The target is a STAS/SEC14 domain-containing protein from Aureispira.

Target sequence, possibly a single domain: MNRIQKIQYKGKEIIYVNYGGLREPEMVKILNQVEQIILSDNKPHLQLTNISDAFATPGFMAAAKIFGKKTQNLTSKSAIVGITGVKALLLKSYNFVSGDKLKAFATEEEAKEYLVQ

Starting nanobody, numbered sequentially along the chain: QVQLQESGGGLVQAGESLRLSCAASGGTSRIKYLGWFRQAPGKEREFVASIDWPLDVVYAMDFVKGRFTISRDNSKNTLYLQMNSLKPEDTAVYYCAASDRDHTLQRPPNVDYWGQGTQVTVSS

Modelled complex:
Amino acid sequence: MNRIQKIQYKGKEIIYVNYGGLREPEMVKILNQVEQIILSDNKPHLQLTNISDAFATPGFMAAAKIFGKKTQNLTSKSAIVGITGVKALLLKSYNFVSGDKLKAFATEEEAKEYLVQ
Amino acid sequence: QVQLQESGGGLVQAGESLRLSCAASGGTSRIKYLGWFRQAPGKEREFVASIDWPLDVVYAMDFVKGRFTISRDNSKNTLYLQMNSLKPEDTAVYYCAASDRDHTLQRPPNVDYWGQGTQVTVSS
């Protein structure tokens, strides 16, 4: 499965990241890969993250906040799906340090439409 | 000269899977991008997915995510397309494509080398 992809949607490139079914060690590896891609590209980006069926541990959240702080100046829009229950509190915590750019949606289709507006 | 040889096409029923292979030979160290296009009857070739070969970054059309997986075997200079949950609309000739330039492999004019194609037919 390609966990990280640059998706073409309605003429725009979206960095798509799918954490579905993963746990912390693998989730942190993927996060680090996404960071390297964004910093290496060194241009504004659109990001869609799917965290359905994944568990956002304290360790992953610590790494994600560092990622958000490092990449916020290269983030045009960022969307996430799969936020349920206690994950909503983690979203607020992430936004506090990442410039309040991550918005949650119920479906990937809604997220993609927001990103290409 | 870079040469591309596809294999793995065939006739399958909707919901089944196929894996396409593309063996690259002849000057493969020059390849920057290697990927897949497809052409349904009466339509233009459309981009499916590609890999930035040196950096291992995947580019794909939106319809690919969740159903198709692109991967490679560096020891064999072989690119794969794993196609799951196939639909009749996926019926097409699938072409391996390569570029030795610094362009993403997302449009036919960006392709430097084409394979001959392999037919995939998905019956309902």

All structures and outcomes described here come from computational prediction of the complex, and none has been measured.

The first step, Val58→Thr + Tyr59→Asn + Gln106→Asn, underperforms the starting nanobody in silico by a wide margin. In the parent sequence, CDR2 lies along a target strand: Val58 touches the target's Asn2 and makes a backbone hydrogen bond with its Lys6, against which Tyr59 also packs. Gln106, in CDR3, hydrogen-bonds to the target's Gln8. The variant has no reliably predicted binding mode, perhaps because its more polar CDR2 covers the strand poorly.

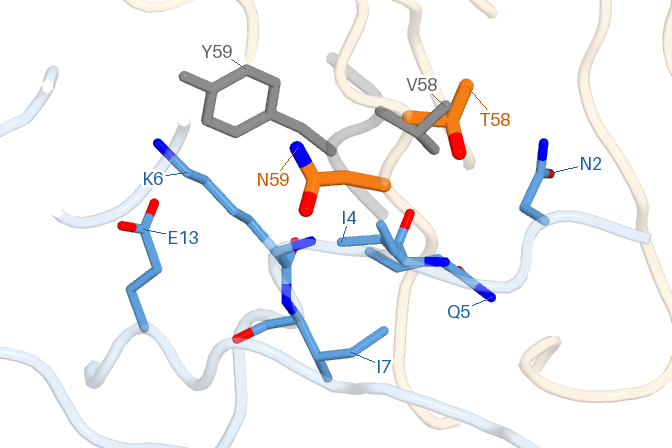
Tyr59→Asn and Val58→Thr on the parent's pose near target Asn2 and Lys6, with old side chains gray, new ones orange and target residues blue. Throughout, dashed lines are the polar contacts of just the one model drawn; the text follows the consensus of the predictions, so the two can differ.

Val57→Phe + Val58→His + Tyr59→Glu + Gln106→Thr comes out far behind in the prediction. All three CDR2 residues originally contact the target's Lys6. Glutamate could in principle pair with that lysine, but no dependable complex forms, and the loss cannot be assigned to any one mutation.

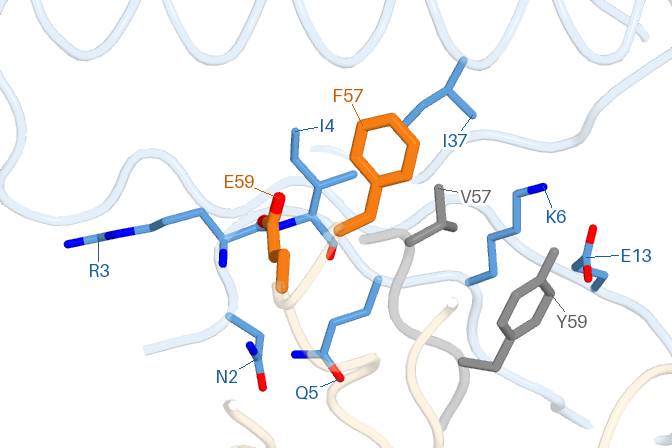
Val57→Phe and Tyr59→Glu on the parent's pose, near target Lys6 and Ile37.

With Val58→Tyr + Tyr59→Glu, the nanobody again underperforms heavily in silico, and its placement on the target is uncertain. Val57 and Gln106 are intact here, so altering the two residues that meet target Asn2 and Lys6 is enough to unsettle the modelled complex.

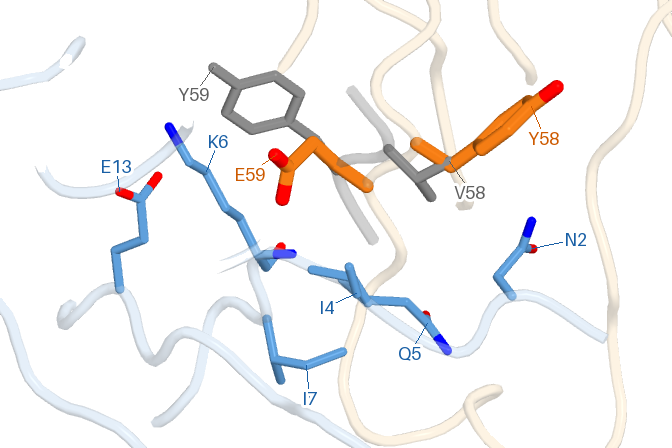
Tyr59→Glu and Val58→Tyr on the parent's pose, beside target Asn2, Gln5 and Lys6.

Val58→Ala + Tyr59→Asn also falls far behind in the prediction, without a well-defined pose. Both side chains shrink, which makes crowding an unlikely cause. Alanine can still form a backbone hydrogen bond, but it favors strand geometry less than valine does, and asparagine lacks the ring that lay against the target's Lys6.

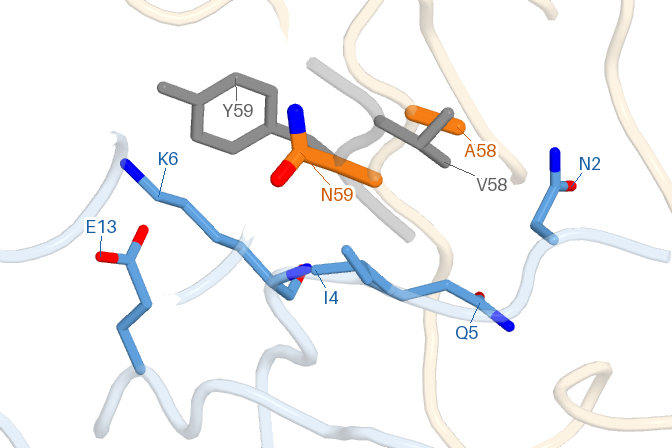
Val58→Ala and Tyr59→Asn on the parent's pose, near target Asn2 and Lys6.

Leu55→Arg + His103→Gly outperforms the parent sequence in silico by a large margin. Leu55, in CDR2, had no persistent contact, whereas arginine forms a salt bridge with Asp41 on a target helix, despite lying near the like-charged Lys6. Val57 also gains contact with target Ile37, and Val58 with target Gln5. Position 103, in CDR3, stays off the target. The salt bridge is the likeliest source of the gain, although the glycine may contribute indirectly. Both mutations enter the parent sequence.

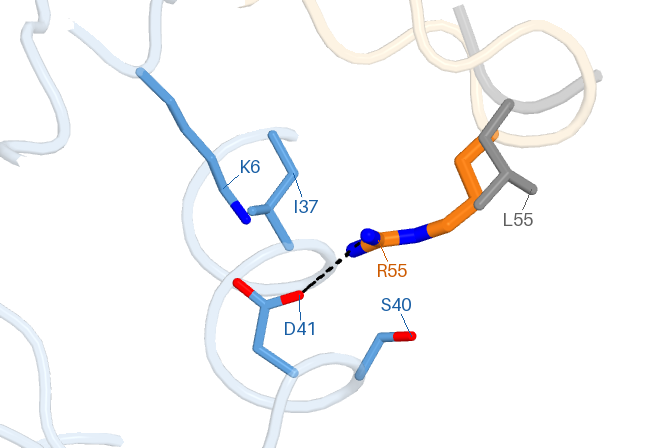
Leu55→Arg with target Lys6, Ile37, Ser40 and Asp41.

Against this new parent sequence, Val57→Leu + Val58→Thr + Tyr59→Asn comes out far behind in the prediction. Tyr59 had by now added a hydrogen bond to its packing on the target's Lys6. The variant cannot be placed with confidence, so keeping Arg55 is apparently not enough to offset these changes along the strand.

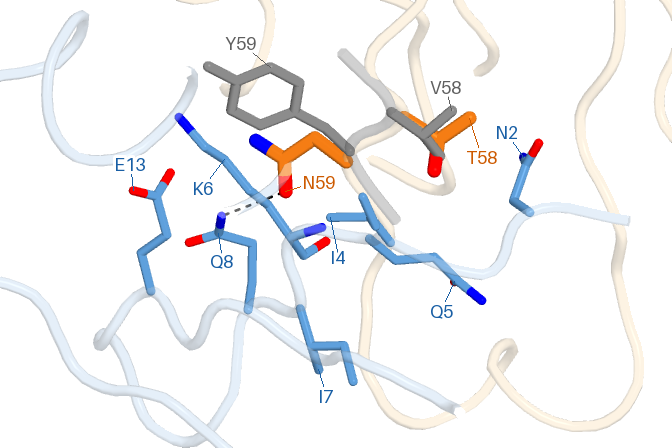
Val58→Thr and Tyr59→Asn beside target Asn2, Gln5 and Lys6.

Val57→Leu + Val58→Ile + Tyr59→Phe underperforms severely in silico. These are conservative mutations: each valine gains one carbon, and tyrosine loses only the hydroxyl available for bonding to the target's Lys6. Even so, no trustworthy pose remains, suggesting that this segment needs a particular shape as well as hydrophobic character.

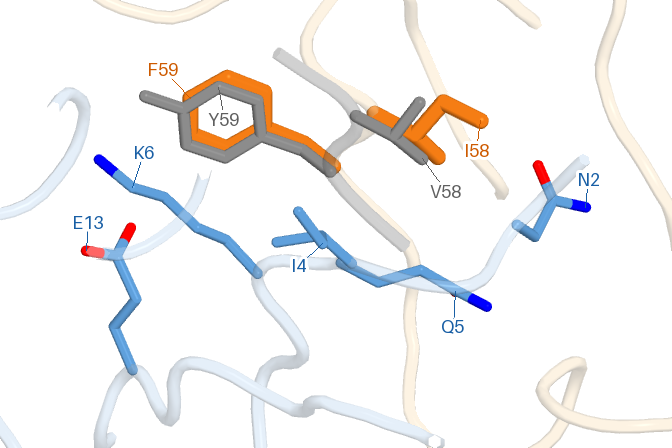
Val58→Ile and Tyr59→Phe near target Asn2, Gln5 and Lys6.

The prediction puts Val57→Tyr + Val58→Thr + Tyr59→Asp far behind and yields no settled complex. Val57 had rested against target Lys6 and Ile37, where tyrosine adds considerable bulk. Threonine keeps the branching of Val58 but makes it more polar, while aspartate removes the ring at 59. Any of these could disturb the fit.

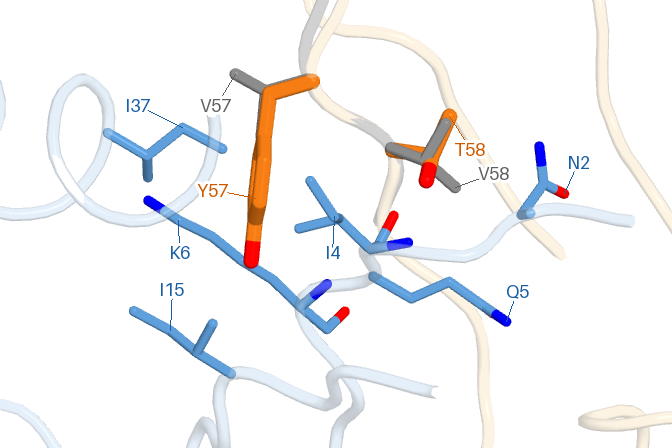
Val57→Tyr and Val58→Thr on the parent's pose, near target Lys6 and Ile37.

Val57→Leu + Gln106→Leu comes out about level with the parent sequence in the prediction. Leu57 packs against target Lys6 and Ile37 as valine did. Leu106 still touches target Gln8 but cannot make the former hydrogen bond, which therefore seems dispensable. Since leucine is tolerated at 57, the earlier losses involving it more plausibly arose at 58 and 59. The parent sequence is unchanged.

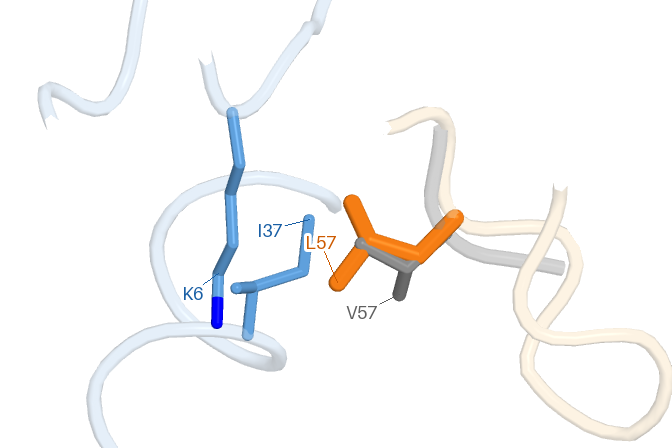
Val57→Leu with target Lys6 and Ile37.

In silico, Arg55→Leu + Val57→Glu + Val58→Ile + Tyr59→Trp underperforms by a wide margin. Leucine cannot form the salt bridge to target Asp41, and glutamate puts a charge where valine met the nonpolar Ile37. Both residues following along the strand also grow. With no reliable pose, these possible costs cannot be separated.

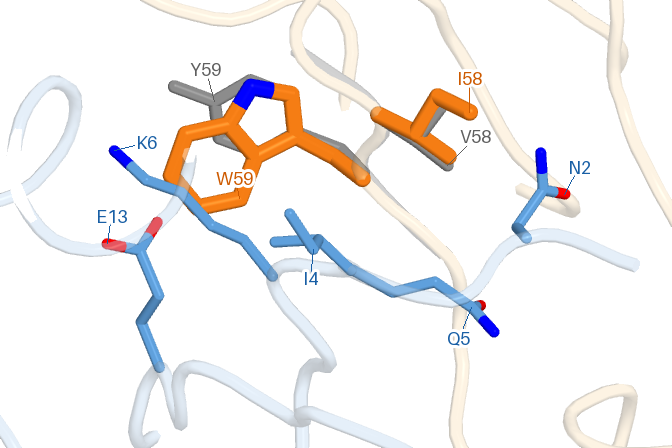
Tyr59→Trp and Val58→Ile on the parent's pose, near target Asn2, Gln5 and Lys6.

Val57→Ala + Val58→Ile + Tyr59→Ser + Gln106→Glu ends up far behind in the prediction, its binding mode unresolved. Alanine and serine offer much less surface to the target's Lys6. Glutamate could still accept a hydrogen bond from target Gln8, but it brings a negative charge to a region that includes the target's Glu13.

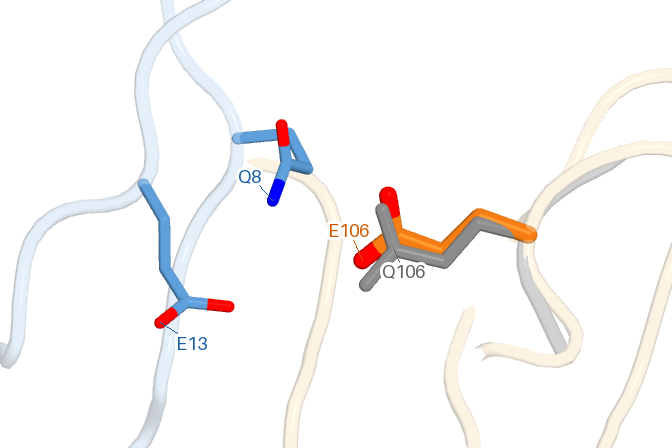
Gln106→Glu on the parent's pose, with target Gln8 and Glu13.

A large shortfall in silico also follows Arg55→Ser + Val58→Ile + Tyr59→Asn + Gln106→Lys. Serine is uncharged and too short to replace arginine at the target's Asp41, and lysine adds a charge beside target Gln8. The pose again becomes uncertain, as it has whenever 58 and 59 change together, so the effect of those other two mutations is hidden.

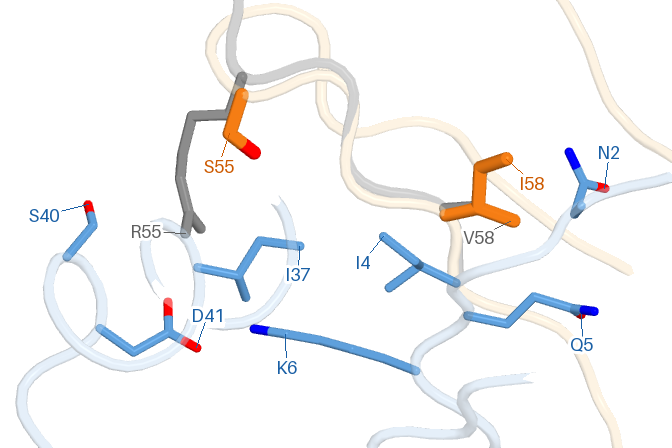
Val58→Ile and Arg55→Ser on the parent's pose, near target Lys6 and Asp41.

Arg55→Lys + Val58→Ile + Tyr59→Arg comes out far behind in the prediction. Lysine retains the charge that pairs with target Asp41, but arginine at 59 would bring another positive group to the target's Lys6, possibly causing repulsion. No dependable complex emerges, leaving open whether lysine can serve at 55.

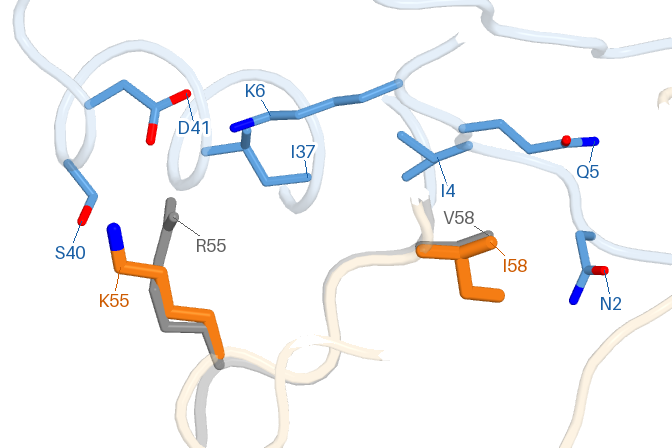
Val58→Ile and Arg55→Lys with target Gln5, Lys6 and Asp41.

Val57→Trp + Tyr59→Asp strongly underperforms in silico and has no convincing pose. Val58 is preserved this time and does not by itself hold the complex together. Tryptophan may be too large for the site at target Lys6 and Ile37. Once again, too, a design with an acid in place of Tyr59 shows no benefit from the nearby lysine.

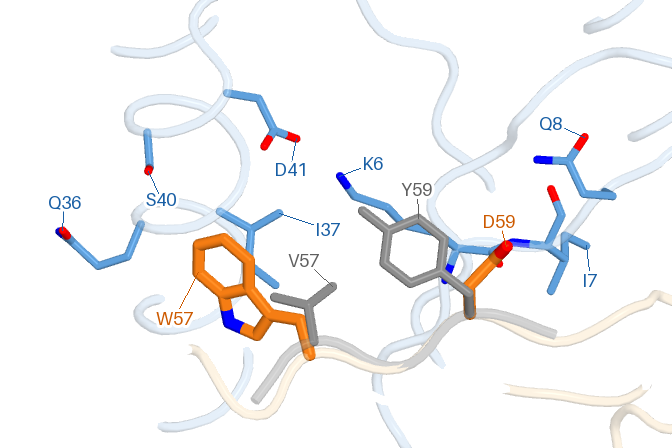
Val57→Trp and Tyr59→Asp on the parent's pose, near target Lys6, Ile37 and Asp41.

The prediction leaves Arg55→Lys + Val57→Leu + Val58→Thr + Tyr59→Leu far behind as well. Leucine at 59 could provide nonpolar contact with the target's Lys6, but it lacks both the flat ring and the hydroxyl of tyrosine. The variant cannot be positioned reliably, and the mutations at 55 and 58 may share responsibility.

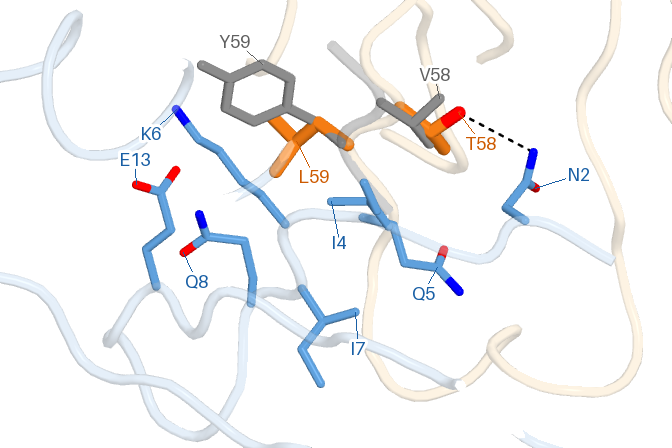
Val58→Thr and Tyr59→Leu beside target Asn2, Gln5 and Lys6.

Pro54→Ser + Val57→Leu + Gln106→Leu + Pro108→Ala comes out ahead in the prediction. Leu57 keeps the contacts with target Lys6 and Ile37, and Leu106 the packing on Gln8, while both Gln106 and Tyr59 give up their hydrogen bonds. The two leucines were neutral as a pair, which points to the proline replacements. Neither position touches the target steadily, so the contacts do not explain the gain, though CDR2 and CDR3 may settle more easily without the prolines. All four mutations are carried forward.

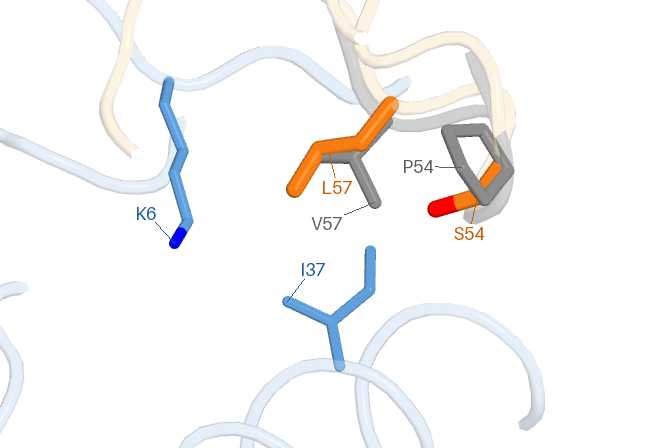
Val57→Leu and Pro54→Ser with target Lys6 and Ile37.

Tyr33→Ser + Trp53→Tyr + Pro109→Thr outperforms that updated parent sequence in silico. These positions, in CDR1, CDR2 and CDR3 respectively, make no lasting target contact before or after mutation. Arg55, however, gains a hydrogen bond to the backbone of target Ile37. Smaller or less rigid residues may let the loops present the arginine better, although no single mutation can be credited. All three join the parent sequence.

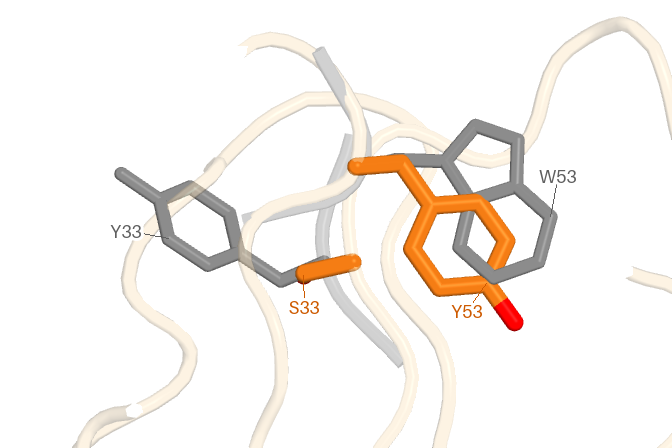
Tyr33→Ser and Trp53→Tyr, with no target residue close enough to be drawn.

Arg55→His + Tyr59→Lys + Leu106→His comes out far behind in the prediction. Shorter and mostly uncharged, His55 only grazes target Ser40, losing both the Asp41 salt bridge and the Ile37 backbone bond. Lys59 still packs against target Lys6, so that contact does not strictly require a ring. His106 no longer holds contact with target Gln8. Losing the arginine is a likely major cause, but this step does not isolate it.

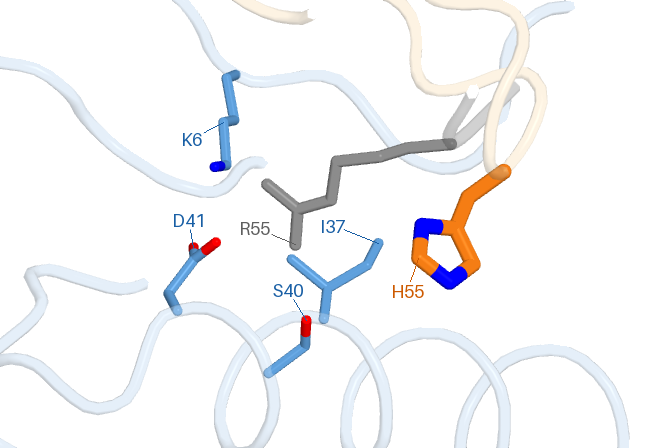
Arg55→His with target Lys6, Ile37, Ser40 and Asp41.

The best design overall is thus the one produced by Tyr33→Ser + Trp53→Tyr + Pro109→Thr, which also inherits Ser54, Arg55, Leu57, Gly103, Leu106 and Ala108. It far outperforms the starting nanobody in silico, and its interface is predicted with confidence.

Its sequence is: QVQLQESGGGLVQAGESLRLSCAASGGTSRIKSLGWFRQAPGKEREFVASIDYSRDLVYAMDFVKGRFTISRDNSKNTLYLQMNSLKPEDTAVYYCAASDRDGTLLRATNVDYWGQGTQVTVSS

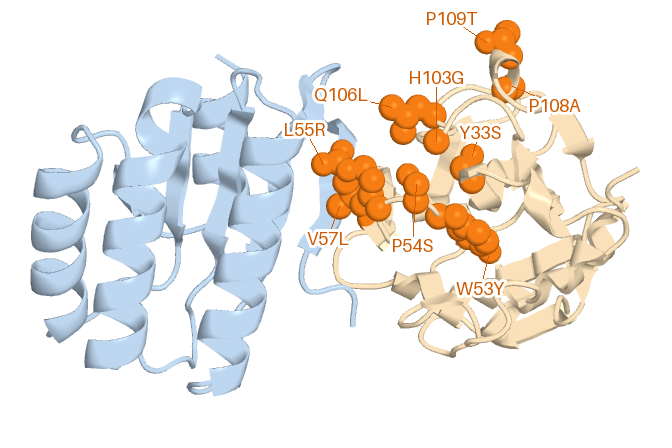
The final complex, with the target pale blue, the nanobody pale orange and side chains that differ from the start as orange spheres.

The predictions favor a binder that pairs its backbone with the target strand at Lys6 and Gln8, here through Val58, Ala60 and Asp62. Framework side chains extend this surface: Met61 meets target Gln8, Thr69 meets Met1, and Asp62 and Lys65 form salt bridges with the target's Lys112 and Glu108, respectively. The framework was never varied, so its importance is inferred from contacts alone.

In CDR2, the predictions favor a long, positive arginine at 55 to reach target Asp41 and the Ile37 backbone, a modest aliphatic residue at 57 against Lys6 and Ile37, and retention of Val58 and Tyr59. In CDR3, either glutamine or leucine at 106 can cover target Gln8. Further predicted gains accompany changes to noncontacting loop residues, including prolines.

The main thing to avoid is remodelling Val58 and Tyr59. Every design that replaced Tyr59 falls far behind in the prediction, even with conservative choices, although it was never mutated alone and Val58 never without it. Aromatic or acidic residues at 57, and departures from arginine at 55, also lack support, with the caveat that they were tried only alongside a mutation of Tyr59.